# Designing a minibinder for an HxlR-type protein

The target is a bacterial HTH hxlR-type domain-containing protein.

Target sequence: MYERKIPVDLDCPLRLTISLLNSKWKSCILDELRHKPLRPSELHKLFPEATPRVLDMQLKELVIDGLVDKTIYPELPPRSEYAITPLGMTLIPIIDAMIEWGERNKTLFKAKFGRSACDGVGD

Starting binder sequence: MSLKEFHMEIIKLWIKWIDKHIERFKNKKYIEVLKKIKEKLEKIEKEELSKEDLEELIEFLKEQKKAGMAKHFTGINVLELFLKVVLENQ

The two are predicted to dock like this:
Amino acid sequence: MYERKIPVDLDCPLRLTISLLNSKWKSCILDELRHKPLRPSELHKLFPEATPRVLDMQLKELVIDGLVDKTIYPELPPRSEYAITPLGMTLIPIIDAMIEWGERNKTLFKAKFGRSACDGVGD
Amino acid sequence: MSLKEFHMEIIKLWIKWIDKHIERFKNKKYIEVLKKIKEKLEKIEKEELSKEDLEELIEFLKEQKKAGMAKHFTGINVLELFLKVVLENQ
Repeated sequence: MYERKIPVDLDCPLRLTISLLNSKWKSCILDELRHKPLRPSELHKLFPEATPRVLDMQLKELVIDGLVDKTIYPELPPRSEYAITPLGMTLIPIIDAMIEWGERNKTLFKAKFGRSACDGVGD
Repeated sequence: MSLKEFHMEIIKLWIKWIDKHIERFKNKKYIEVLKKIKEKLEKIEKEELSKEDLEELIEFLKEQKKAGMAKHFTGINVLELFLKVVLENQ
């Protein structure tokens, strides 16, 4: 399955919002960070299907976009944490709506797209 | 909701976010900087986005970035950008 490349139109509010979240893990990362800061190792454990390189790249992009903050606490040894920013928090209601719609409709799409190919739990 | 009301809500979120970081930092130097940022944010909230108060905090953040704060706290960059957007809409 390939990702469709959609030109970004910054004058279109819908396309702008989609471009900030249009990746395999970014919306899920924000959803995990909504409650508390997490260390990189904790995030890697939460997303075992993602290679560390891919997850770290998406975290870096979230930091660049201002949706996530990375703090390096100058302890011995140094401790780093990722936290959702106030801007990132404003996306949470949108992510909640996407989750709700997906949960309501996933059975329909499991039948259309095959349960075992995408689910890891199914056959 | 008006743009001003939206910006005021984001200011309140920034204050809460600073509080969480103060609770997690152990270094007194960084805690003192965070407390100053919080005080300035609270003044901005109280004075309902006054232009003078916004400019004061933006300059303070620029000073802290030059002193290396952004290396340990990338949120300072996000806050500065947000405040500049708020200022441009005053």

All structures and binding outcomes here are computed predictions, with no experiments behind them.

## Trial 1

Problem: With methionine in place of Arg24 and valine in place of Lys71, is the binder better, worse or the same?

Solution: Worse, by prediction, so the starting design remains the template, meaning the best design so far. Arg24, on helix 1, rests against the target's Pro37 and Tyr73 and forms a salt bridge with its Glu81, despite the target's positive Arg79 nearby. Loop residue Lys71 only grazes target Ile72. The variant cannot be placed reliably, and either mutation could be responsible.

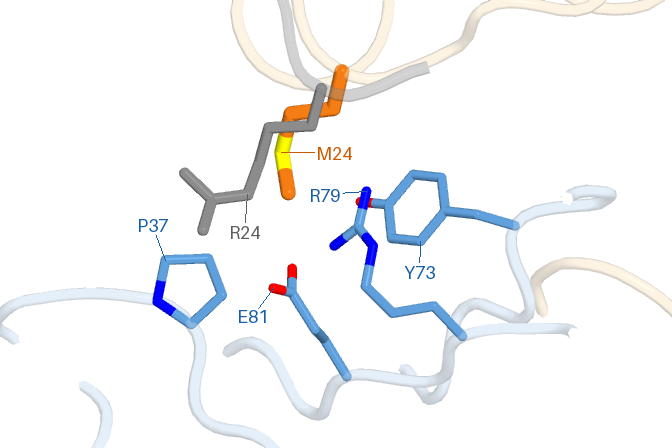
Methionine (orange) in place of Arg24 (gray), with target Pro37, Tyr73, Arg79 and Glu81 in blue. Dashes in these pictures mark polar contacts in a single prediction; the text counts only contacts that most of the models share.

## Trial 2

Problem: What do isoleucine in place of Leu13 and glutamine in place of Tyr30 do to binding?

Solution: Predicted binding weakens. In the template, Leu13 on helix 1 lies against target Pro86, while Tyr30 on helix 2 makes no consistent contact. The variant's position is uncertain, and the mutations' effects cannot be separated.

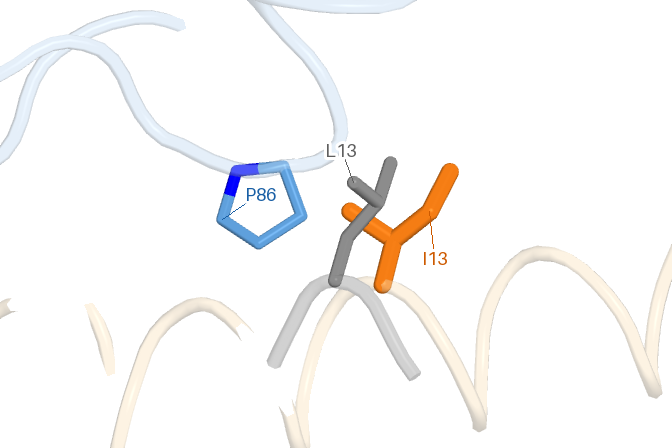
Isoleucine in place of Leu13, beside target Pro86.

## Trial 3

Problem: Is phenylalanine in place of Arg24 worth it?

Solution: Probably not; binding is predicted to fall sharply, and no convincing arrangement emerges. A ring could plausibly cover target Pro37 and Tyr73, but it cannot pair with the charge of target Glu81. This suggests that arginine's salt bridge matters.

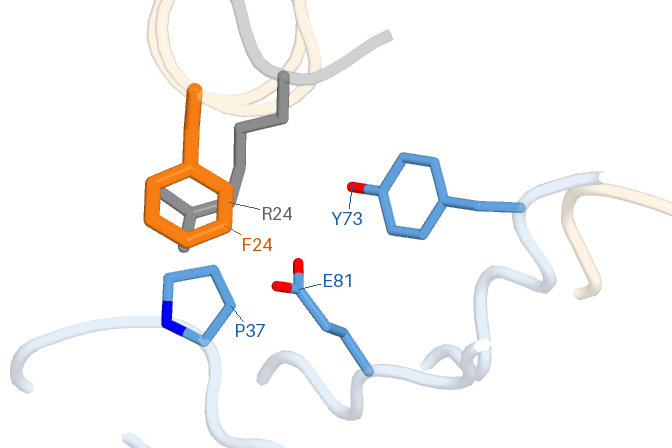
Phenylalanine in place of Arg24, with target Pro37, Tyr73 and Glu81.

## Trial 4

Problem: Does isoleucine in place of Thr74 help, hurt or make no difference?

Solution: It hurts predicted binding badly. Thr74, on helix 4, touches target Val63 and hydrogen bonds to target Asp69 and Lys70 through both its backbone and its hydroxyl. Isoleucine is similarly branched but larger and has no hydroxyl, which may explain why the variant finds no dependable fit.

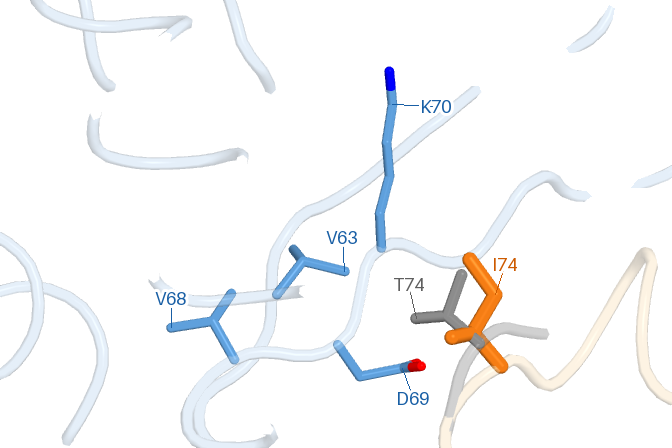
Isoleucine in place of Thr74, with target Val63, Val68, Asp69 and Lys70.

## Trial 5

Problem: Is asparagine in place of Lys26 better than the template, worse or the same?

Solution: About the same in the prediction, and Lys26 stays. This loop lysine only brushes target Glu75, and asparagine makes no lasting contact, so there seems little to lose.

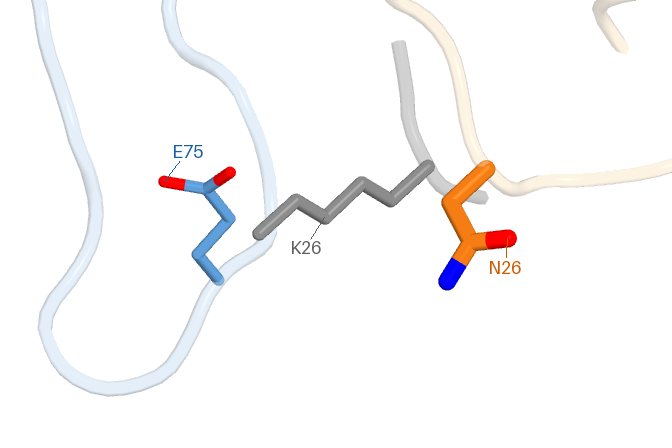
Asparagine in place of Lys26, near target Glu75.

## Trial 6

Problem: What consequence does tryptophan in place of Leu13 have for binding?

Solution: Computed binding becomes much weaker. Leucine fits against target Pro86, whereas the variant has no trustworthy placement. Tryptophan's double ring may be too bulky for this spot.

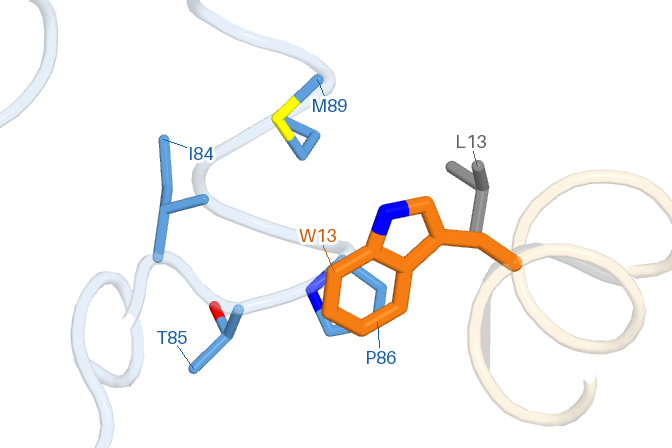
Tryptophan in place of Leu13, overlaid on the template's pose, with target Ile84, Thr85, Pro86 and Met89.

## Trial 7

Problem: Is it worth combining threonine in place of Arg24 with arginine in place of Phe73?

Solution: Probably not; a large drop in binding is predicted. Threonine cannot reproduce the salt bridge to target Glu81, and arginine adds charge where loop residue Phe73 skims target Asp69, Lys70 and Thr71. The new contacts are unresolved. Trial 3 makes losing Arg24 a suspect, though both mutations may contribute.

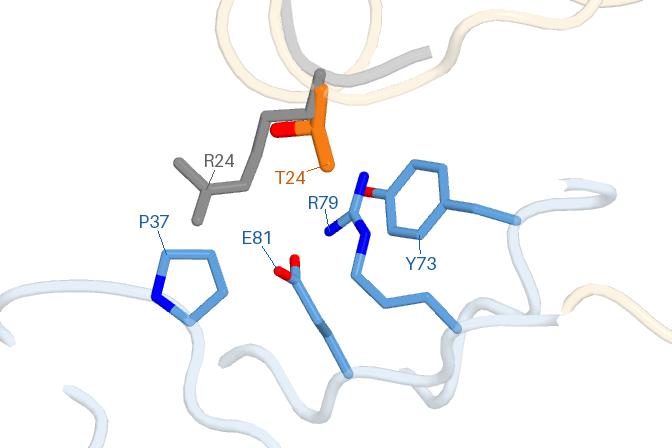
Threonine in place of Arg24, overlaid on the template's pose, with target Pro37, Tyr73, Arg79 and Glu81.

## Trial 8

Problem: How does methionine in place of Lys20 rate: helpful, harmful or neutral?

Solution: It helps predicted binding greatly and joins the template. Lys20, on helix 1, has no stable contact, while methionine settles against target Pro37. A flexible, uncharged side chain probably suits proline's nonpolar ring better. Next door, the binder's His21 shifts a hydrogen bond from target Thr71 to target Tyr73.

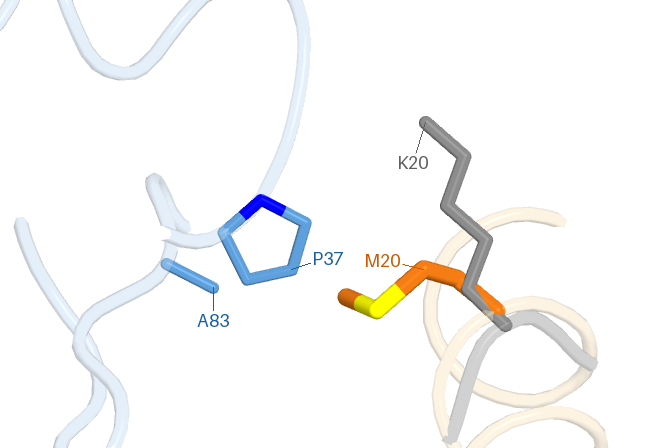
Methionine in place of Lys20, with target Pro37 and Ala83.

## Trial 9

Problem: With isoleucine in place of Tyr30 and glutamine in place of Phe73, is the variant better, worse or the same?

Solution: It is predicted to bind about the same, and neither mutation is kept. Tyr30 now touches target Pro74 in the template, and isoleucine does too. Phe73 leans on target Thr71, whereas glutamine only grazes that strand. Both rings may be dispensable, or the effects may offset each other.

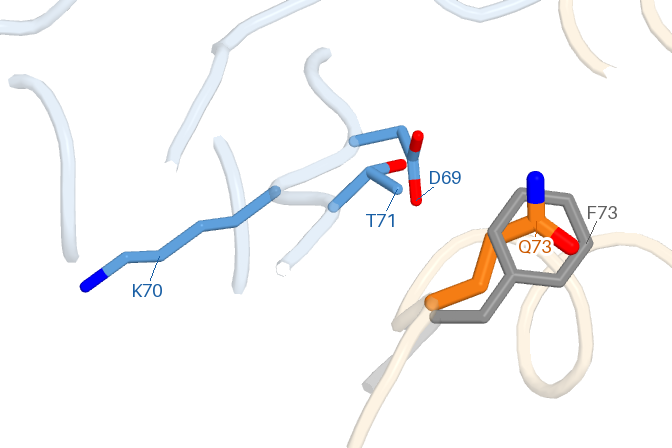
Glutamine in place of Phe73, with target Asp69, Lys70 and Thr71.

## Trial 10

Problem: What happens to binding with threonine in place of His21?

Solution: Modelled binding becomes far weaker. From helix 1, His21 hydrogen bonds to target Asp69 and Tyr73 and lies over target Thr71. Threonine, apparently too short, keeps none of this. The binder's Met20 also leaves target Pro37, and a new hydrogen bond from its Trp17 to the backbone of target Ile84 does not compensate.

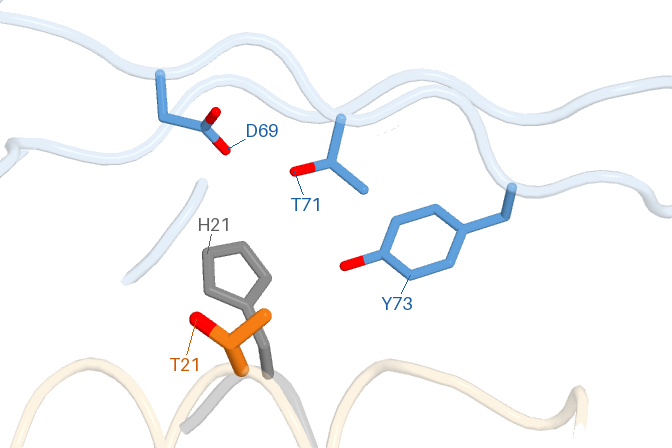
Threonine in place of His21, with target Asp69, Thr71 and Tyr73.

## Trial 11

Problem: Is valine in place of His72 worthwhile?

Solution: Not for binding; little change is expected, and the template stands. This loop position forms a backbone-to-backbone hydrogen bond with target Ile72 in both designs, which probably explains why the side chain matters little.

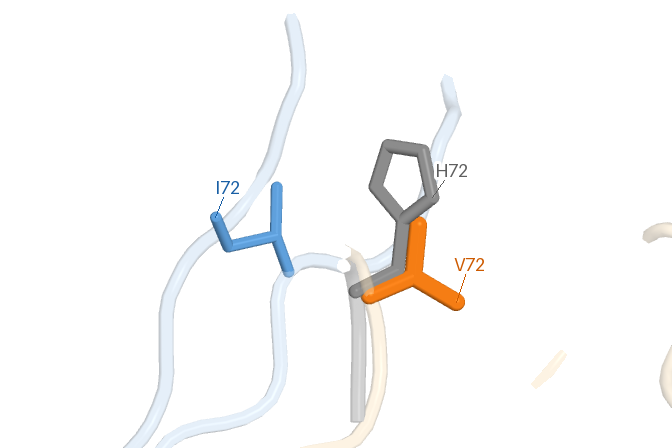
Valine in place of His72, beside target Ile72.

## Trial 12

Problem: Does tyrosine in place of Phe6 help, hurt or change nothing?

Solution: It helps predicted binding and is carried forward. Both rings sit against target Thr90 from early in helix 1. Tyrosine's hydroxyl may suit partly polar surroundings, but no new hydrogen bond appears, so the contacts leave the gain unexplained.

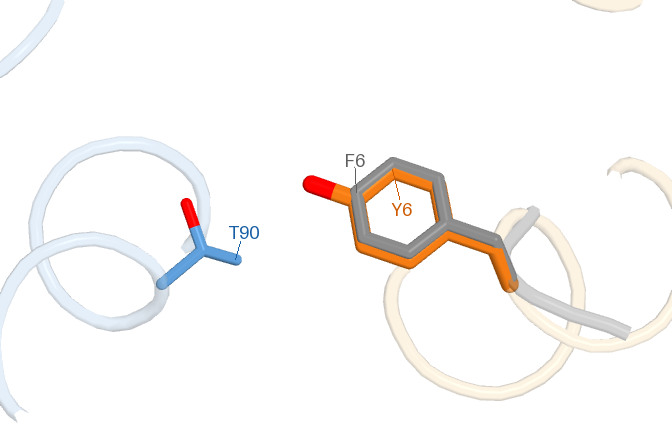
Tyrosine in place of Phe6, beside target Thr90.

## Trial 13

Problem: Is leucine in place of Tyr30 better than the template, worse or the same?

Solution: Worse, according to the prediction. Leucine still touches target Pro74, and the binder's His72 now does too. The contacts do not account for the decline, especially as isoleucine is tolerated here in the paired mutations of trial 9.

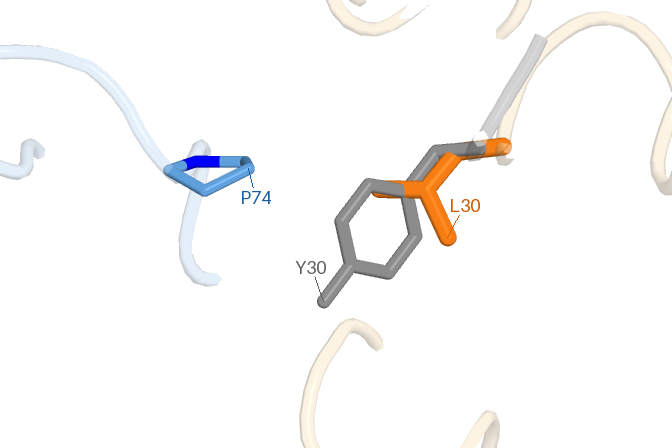
Leucine in place of Tyr30, beside target Pro74.

## Trial 14

Problem: How do histidine in place of Trp17 and valine in place of His72 affect binding?

Solution: Predicted binding strengthens, and both enter the template. Trp17, on helix 1, lies against target Asp69 and Pro86 and hydrogen bonds to the aspartate. The smaller histidine keeps that bond and the proline contact, and adds a hydrogen bond to the backbone of target Ile84. Val72 preserves the backbone link to target Ile72. Since valine alone is neutral in trial 11, His17 is the likelier source of the gain.

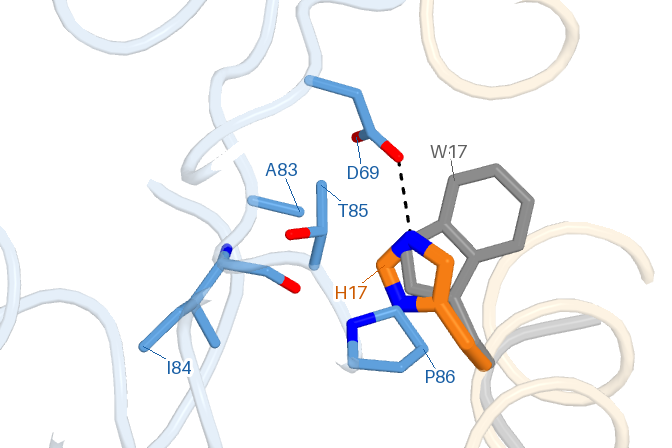
Histidine in place of Trp17, with target Asp69, Ala83, Ile84, Thr85 and Pro86.

## Trial 15

Problem: Is methionine in place of Trp14 worth making?

Solution: Probably not; binding is predicted to fall. Both side chains reach target Pro86 from helix 1, but a broad aromatic face probably covers proline better than a slender chain. The variant loses ground despite a new salt bridge between the binder's Lys26 and target Glu75.

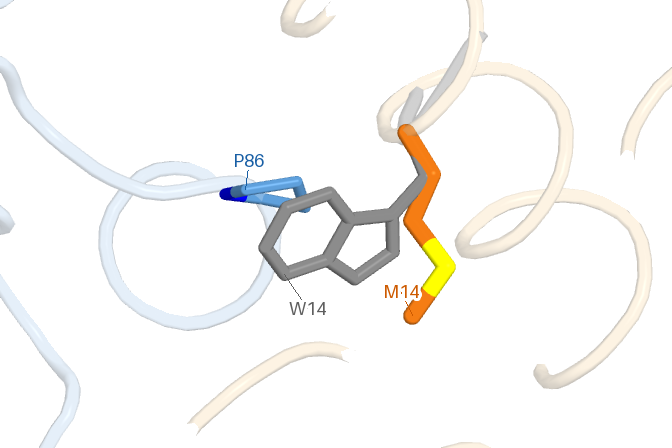
Methionine in place of Trp14, beside target Pro86.

## Trial 16

Problem: Are valine in place of Trp14 and tyrosine in place of Met20 together helpful, harmful or neutral?

Solution: They hurt predicted binding severely and are dropped. Val14 still meets target Pro86. Tyr20 keeps the contact with target Pro37 and adds a hydrogen bond to target Glu81, while the binder's Phe73 comes to rest on target Thr71.

However, the binder's His17 loses its bond to target Ile84, and its Arg24 loses both its contact with target Pro37 and a backbone hydrogen bond with target Arg79. Valine may cover too little, or tyrosine may crowd Arg24; this trial cannot tell which.

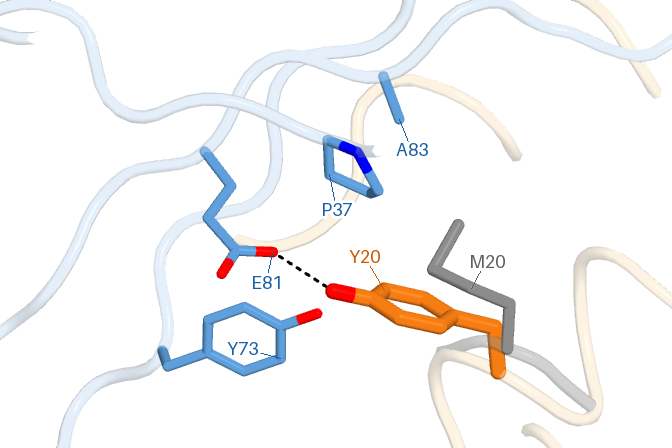
Tyrosine in place of Met20, with target Pro37, Tyr73, Glu81 and Ala83.

## The final design

The best design is the template from trial 14, carrying Tyr6, His17, Met20 and Val72. It is predicted to bind far better than the start, with a confidently modelled interface.

Final binder sequence: MSLKEYHMEIIKLWIKHIDMHIERFKNKKYIEVLKKIKEKLEKIEKEELSKEDLEELIEFLKEQKKAGMAKVFTGINVLELFLKVVLENQ

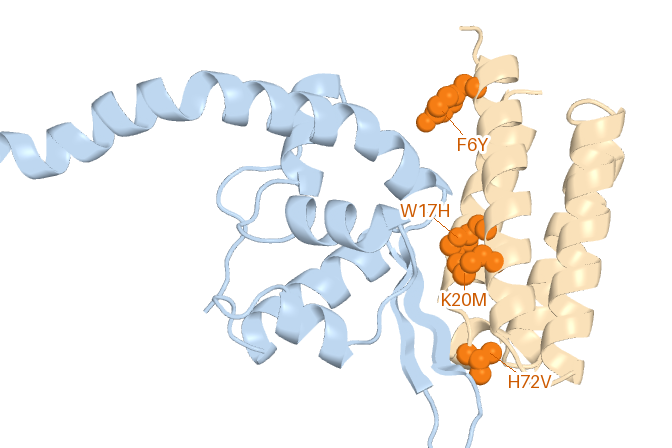
The final complex, with the target pale blue, the binder pale orange and side chains that differ from the start as orange spheres.

## What this target wants

The predictions favor a binder whose helix 1 carries much of the interface. For packing, they prefer tyrosine at position 6 against target Thr90, leucine at 13 and tryptophan at 14 around target Pro86, and methionine at 20 against target Pro37. For polar contacts, they favor histidine at 17 bridging target Asp69 and Ile84, histidine at 21 reaching target Tyr73, and arginine at 24 pairing with target Glu81.

Binder positions 72 and 74 add backbone hydrogen bonds to the target strand bearing Lys70 and Ile72. Position 72 accepts histidine or valine, while 74 appears to need threonine's hydroxyl. The binder's Phe25, never varied, covers target Thr71, Tyr73 and Pro74.

In the binder, the predictions argue against a bulky ring at 13, smaller side chains at 14 or 21, an uncharged residue at 24, leucine at 30 and a purely nonpolar side chain at 74. An added salt bridge or hydrogen bond is no guarantee of better predicted binding when it comes at the expense of the existing fit.